Interviewer: The target is the putative flagellin synthesis repressor protein FlbT: MTGLVLKLAPKERVLINGAVIENGDRRSRLAIMTPNAHILRLRDAIHPEEVNTPVRRVCYIAQLVLSGDADSSEARMQLLRGIEQLSQVLTDHDSRAHLTQATAAVLEDQHYQALKSLRALLPREERLLAAGSA

The starting nanobody, numbered sequentially along its chain, is: EVQLVESGGGVVQPGGSLRLSCAASGFKIIFTVMYWYRQAAGIERELIASITFGGSTNYVDSVKGRFTISRDNSENTMYLQMNSLRAEDTGLYYCAADPPESLFDRGRPGYWGQGTLVTVSS

The two are predicted to dock like this:
């Protein structure tokens, strides 16, 4: 059975099931054999004060599960409702694909994959918010 | 159904302390921004403190250093510790929350408690 493959940059830090792990001086490739492991790359973590857009809010809910600050049962409805609301405003083909992937991941308790899919929406959200303010 | 219930109000002398509680039901407070507002007689409700998803707190200048907002996510309850109370702190204190079901509603709480009265008098 193939697990999740995690490719780490030199010195990259990652939180895996509550353990902070720092990679060595070289790129590495880890197969995570435990299903639904809680993996949070610290470079992807959203600072609480930056949780100020719709996409970042939904990302942060997934992050809380991965960091152990919320469990998956508490977060499930909030994630699914958030994804549904994003789907009503992010209607292009690529965004719909990311939202479909995020939904599937949430339903399977794959919160690392859900966060990855949701983070893919951030560049488009940034462009939309910039256009609204201009 | 979303419900916010305040408690802990009462009569206290100037310089005294009170701790207000806001018990939430129908949603988890860890997933939303929570607020304390107060309303003195004849004045519009004013925001006095807030706490964000990640626990960051904000206060208006008139209460900074005297009031502390906090929360207990496991009990789904927000608190306001009020120290060094003054007569001008007298009023009805409300807890409020952003709508937990909406990502796009900004700058305005969607849910309110009924309020708890704080009276500071000698």
């Amino acid at each position: 059975m193939t697990g999740l493959v995690l490719k780490l940059a030199p010195k990259e830090r990652v939180l895996i099931n509550g353990a902070v792990i720092e990679n060595g001086d070289r790129r590495s490739r880890l197969a995570i054999m435990t299903p639904n492991a809680h993996i949070l790359r610290l470079r992807d973590a959203i600072h609480p004060e930056e949780v100020n857009t719709p996409v970042r809010r939904v990302c942060y809910i997934a992050q809380l599960v991965l960091s152990g600050d919320a469990d998956s049962s508490e977060a499930r409805m909030q994630l699914l409702r958030g994804i549904e609301q994003l789907s009503q405003v992010l209607t292009d083909h690529d965004s719909r694909a990311h939202l479909t992937q995020a939904t599937a991941a949430v339903l399977e308790d794959q919160h690392y994959q859900a966060l990855k899919s949701l983070r893919a929406l951030l560049p488009r959200e940034e462009r939309l918010l910039a256009a609204g303010s201009a | 159904e979303v419900q916010l219930v305040e408690s802990g109000g009462g009569v206290v002398q100037p310089g005294g302390s009170l701790r207000l509680s806001c018990a939430a039901s129908g949603f988890k407070i860890i997933f939303t921004v929570m607020y304390w507002y107060r309303q003195a007689a004849g004045i519009e409700r004013e925001l006095i403190a807030s706490i964000t998803f990640g626990g960051s707190t904000n206060y208006v200048d008139s209460v900074k250093g005297r009031f502390t907002i906090s929360r207990d996510n496991s009990e789904n309850t927000m608190y306001l510790q009020m120290n060094s109370l003054r007569a001008e702190d007298t009023g009805l204190y409300y807890c409020a929350a952003d709508p937990p079901e909406s990502l796009f509603d900004r700058g305005r709480p969607g849910y309110w408690g009924q309020g708890t009265l704080v009276t500071v008098s000698s």

Designer: All structures and binding outcomes here are computed predictions, not measurements.

Interviewer: What does V33D, in the binder's CDR1, do?

Designer: It gives a far better predicted binder and becomes the template, the design that later swaps build on. The starting nanobody has no reliable placement on the target, whereas this variant docks with D33 forming a salt bridge to target R57. Valine cannot pair with that positive charge, so the new carboxylate probably helps anchor the complex.

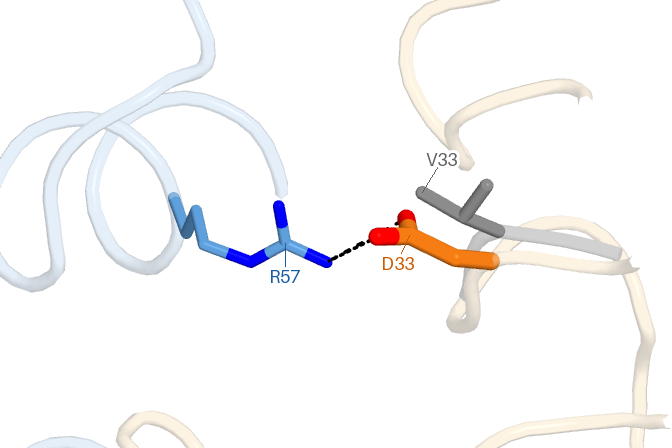
V33D beside target R57, with the old side chain gray, the new one orange and target residues blue. The close-ups each come from a single predicted structure, whose polar contacts are dashed; a bond that most other predictions lack is treated as absent in the text.

Interviewer: And I30V, in the same loop?

Designer: Predicted binding is about the same, so the template keeps I30. Isoleucine rests against target L64 and D69, while valine, one carbon smaller, only grazes them. Close packing here seems to add little.

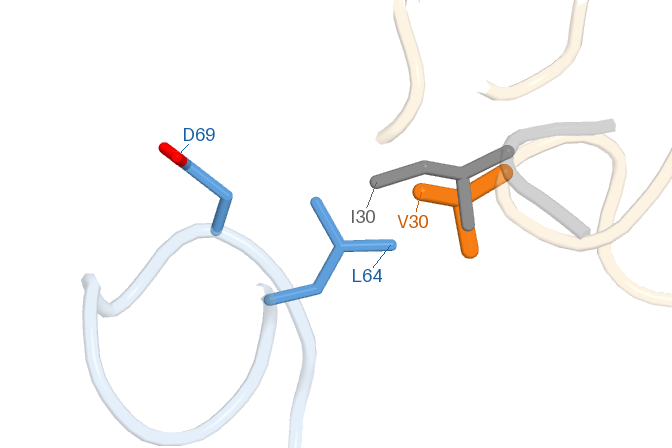
I30V with target L64 and D69.

Interviewer: What about F53D in CDR2?

Designer: That variant is a far poorer predicted binder. The phenylalanine ring lies against target V51, R57 and Y60, and with aspartate the nanobody has no convincing docked position. An acid might look attractive near R57, but this patch appears to need a hydrophobic partner, and burying a charge is costly.

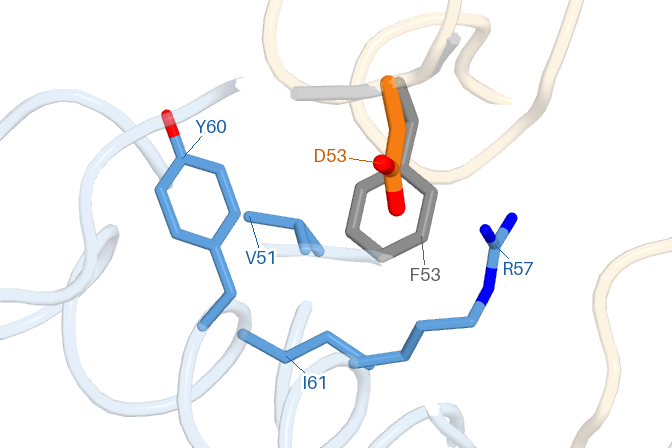
F53D, with the variant laid onto the template's pose, beside target V51, R57, Y60 and I61.

Interviewer: How does R106L in CDR3 fare?

Designer: It is neither a better nor a poorer predicted binder, and the template stands. Binder R106 lies against target R57, putting two positive charges close together. Leucine keeps the contact without the repulsion, but that brings no clear gain here.

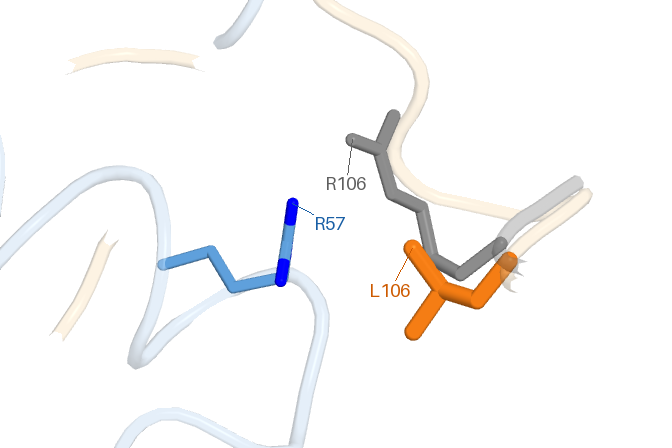
R106L next to target R57.

Interviewer: What happens with S56R in CDR2?

Designer: The result is a comparable predicted binder, so serine stays. S56 touches target E49. Arginine could in principle pair with that glutamate, but it makes no consistent contact with the target. A nearby opposite charge does not guarantee a salt bridge.

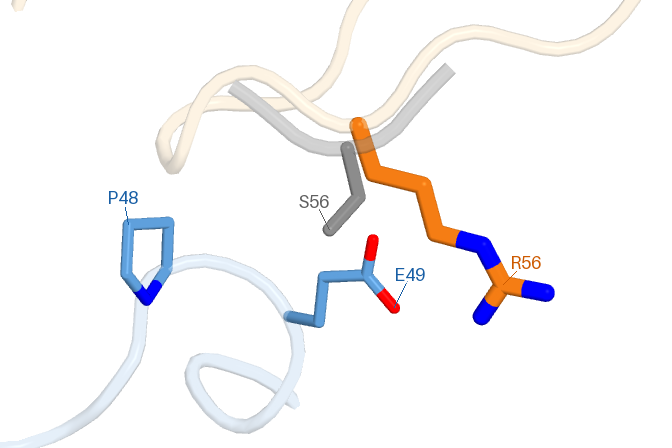
S56R near target P48 and E49.

Interviewer: And S56V, at the same position?

Designer: This one is a better predicted binder, and S56V joins V33D in the template. Where serine meets only target E49, valine lies against P48 as well. Its compact, branched side chain plausibly suits the proline ring and the nonpolar stem of the glutamate.

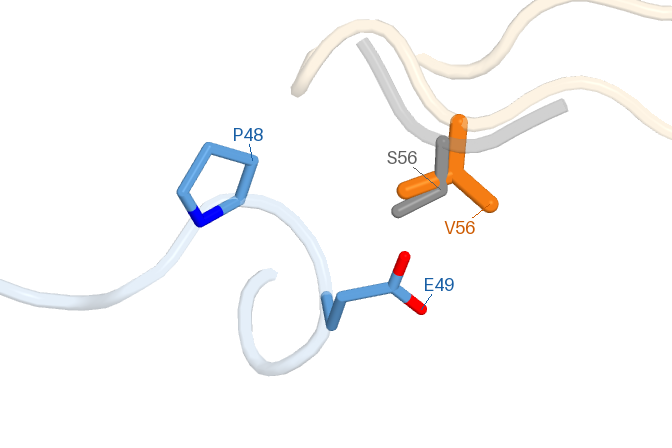
S56V near target P48 and E49.

Interviewer: What comes of making F53L and R106L together?

Designer: The pair makes a better predicted binder, and both swaps enter the template. L53 keeps the ring's contacts with target V51, R57 and Y60, though it gives up I61. L106 again sits against R57 without a competing positive charge. R106L alone changes little on the earlier template, which hints at a role for L53, but F53L is not seen alone, and the gain may need both.

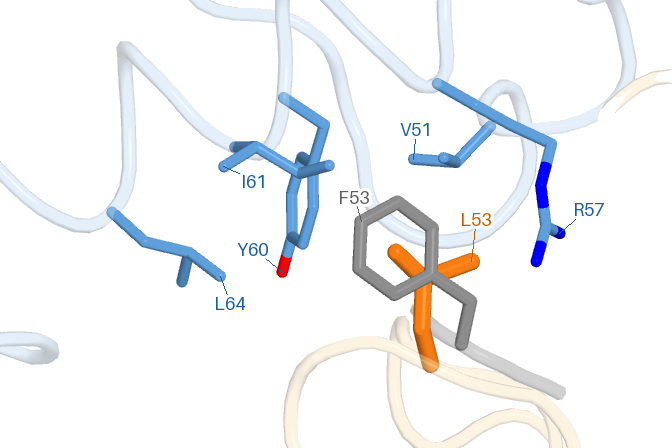
The F53L swap among target V51, R57, Y60, I61 and L64.

Interviewer: What does E101V do in CDR3?

Designer: It leaves predicted binding essentially unchanged and is not kept. Glutamate leans on target R81, while valine meets I61 and Q78 instead, and both keep a backbone hydrogen bond to Q85. Elsewhere, binder S102 gains a backbone hydrogen bond to target R57, and binder F31 loses touch with target L64. These gains and losses may cancel.

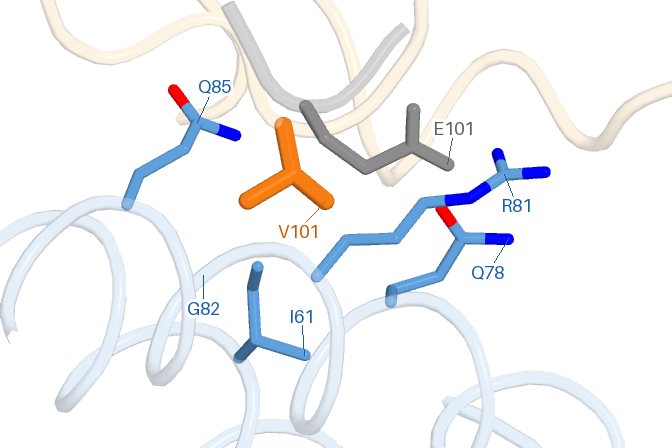
E101V with target I61, Q78, R81, G82 and Q85.

Interviewer: And F104N, further along that loop?

Designer: A much poorer predicted binder results. F104 covers target P54, Q85 and V89, whereas asparagine finds no lasting contact. Its neighbours change too: binder L103 loses target V58 and G82, and binder L106 loses target R57, although binder P100 picks up target Q78. The large ring probably both covers a hydrophobic patch and helps seat the loop.

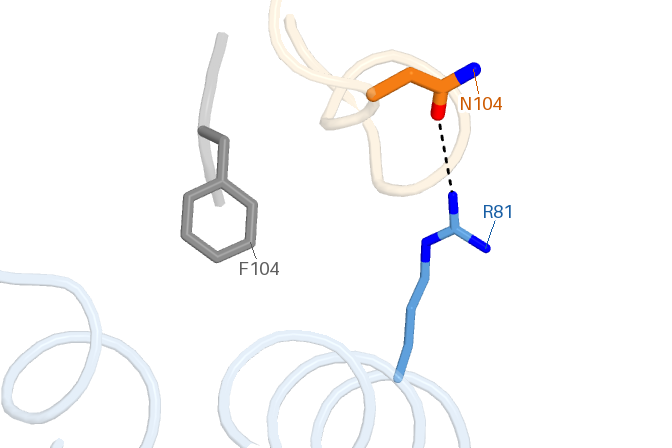
F104N, with the template laid onto the variant's pose, near target R81.

Interviewer: How about E101A?

Designer: As a predicted binder it is level with the template, which keeps E101. Alanine still touches target R81 and retains the backbone hydrogen bond to Q85, while adding packing and a backbone hydrogen bond with Q78. Since valine is tolerated too, the negative charge at 101 looks dispensable.

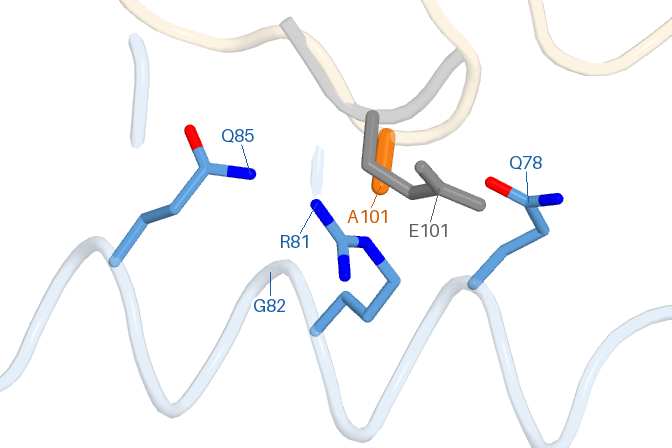
E101A with target Q78, R81, G82 and Q85.

Interviewer: What if F31G in CDR1 is combined with L53Y in CDR2?

Designer: Together they give a far poorer predicted binder, with no dependable placement on the target. In the template, F31 nestles among target I61, L64, A70, E74, A75 and Q78, and L53 meets V51, R57 and Y60. Glycine removes the whole side chain at 31 and loosens the backbone, while tyrosine adds bulk and a hydroxyl at 53. Either could hurt, and this variant cannot separate them.

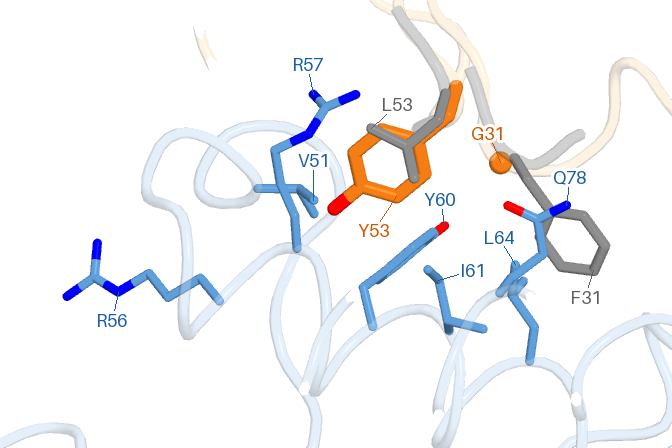
F31G and L53Y, with the variant laid onto the template's pose, beside target V51, R56, R57, Y60, I61, L64 and Q78.

Interviewer: And F31I on its own?

Designer: That is also a far poorer predicted binder. Isoleucine keeps target I61 and Q78 but no longer reaches L64, A70, E74 or A75. Being hydrophobic is apparently not enough at this position, where the broad, flat ring seems needed to span the site.

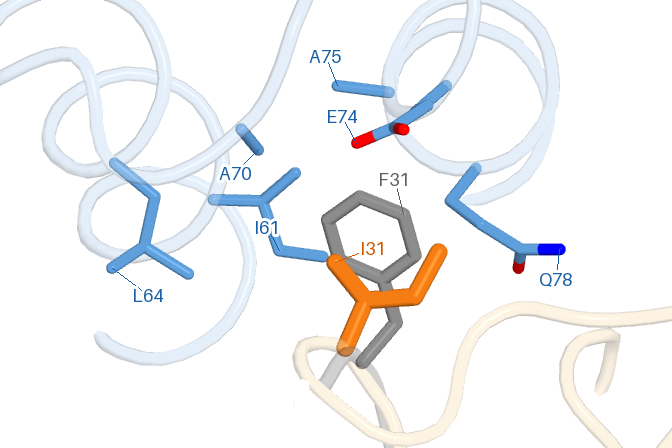
F31I among target I61, L64, A70, E74, A75 and Q78.

Interviewer: What does I30R do next door?

Designer: It yields an equivalent predicted binder, and I30 stays. Arginine still lies along target L64, and it replaces the packing against D69 with a hydrogen bond to that residue's backbone. With both valine and arginine accepted, position 30 looks permissive.

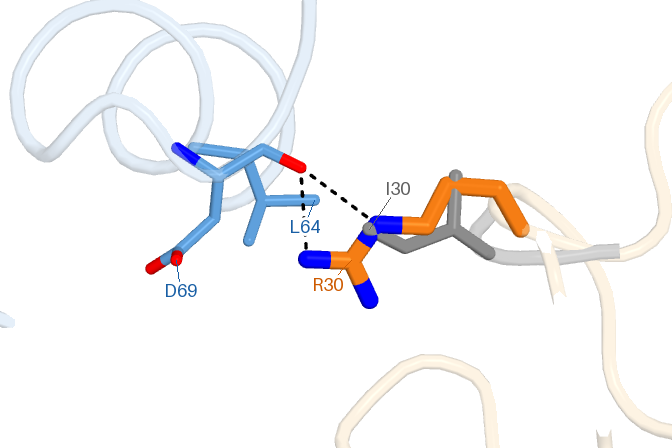
I30R with target L64 and D69.

Interviewer: How do L103T and F104N behave together in CDR3?

Designer: They make a much poorer predicted binder. L103 normally fits among target P54, V58, G82, Q85 and L86, but the smaller, more polar threonine only brushes Q85, and N104 again has no stable partner. Binder E101 loses its backbone hydrogen bond to target Q85 and binder L106 leaves target R57, while binder P100 gains target Q78. F104N is very damaging alone, so the cost of L103T itself is unknown.

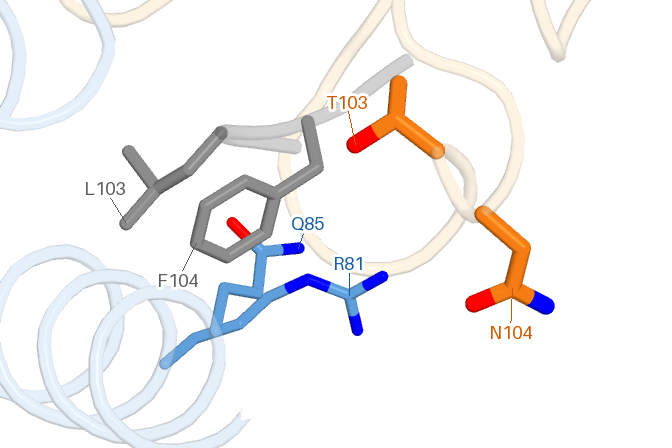
L103T and F104N, with the template laid onto the variant's pose, near target R81 and Q85.

Interviewer: What about L53F with E101R?

Designer: This variant is a far poorer predicted binder and cannot be placed with confidence. In the template, L53 sits against target V51, R57 and Y60, while E101 touches R81 and bonds through its backbone to Q85. Earlier templates dock with F53, so suspicion falls on R101, which would put a long, positive side chain beside target R81. That would fit the tolerance for neutral valine and alanine, but neither swap is isolated here.

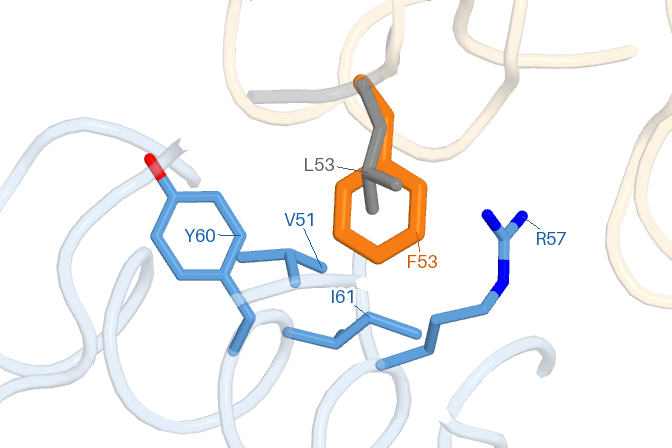
The L53F swap beside target V51, R57, Y60 and I61.

Interviewer: Which design comes out best overall?

Designer: The template carrying V33D, F53L, S56V and R106L. It is a far better predicted binder than the start, and its interface is modelled with confidence. Its sequence is: EVQLVESGGGVVQPGGSLRLSCAASGFKIIFTDMYWYRQAAGIERELIASITLGGVTNYVDSVKGRFTISRDNSENTMYLQMNSLRAEDTGLYYCAADPPESLFDLGRPGYWGQGTLVTVSS

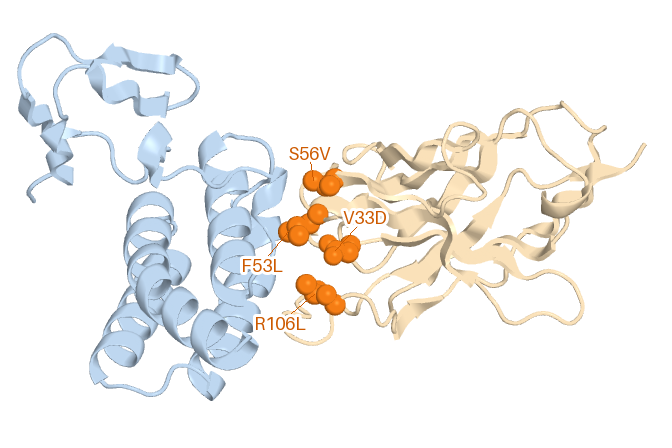
The whole final complex, with the target pale blue, the binder pale orange and side chains that differ from the start as orange spheres.

Interviewer: So what does this target want from a binder?

Designer: The predictions favor hydrophobic side chains fitted against a mostly helical surface, along with a well-placed acid. In CDR1, that means aspartate at 33 to pair with target R57, and phenylalanine at 31 to span the site around I61, L64 and A75. Binder K28 also forms a salt bridge with target E74, though no variant tests its worth.

In CDR2, they favor a hydrophobic residue such as leucine at 53, against target V51, R57 and Y60, and a compact valine at 56 beside E49. In CDR3, they favor phenylalanine at 104 over target P54 and V89. Leucine at 103 looks important from its contacts, and leucine at 106 is favored in combination with L53.

Binder positions 30 and 101 allow more freedom, although arginine at 101 is suspect. The changes to avoid are shrinking the ring at 31, putting an acid at 53, and trading the ring at 104 for a small polar side chain.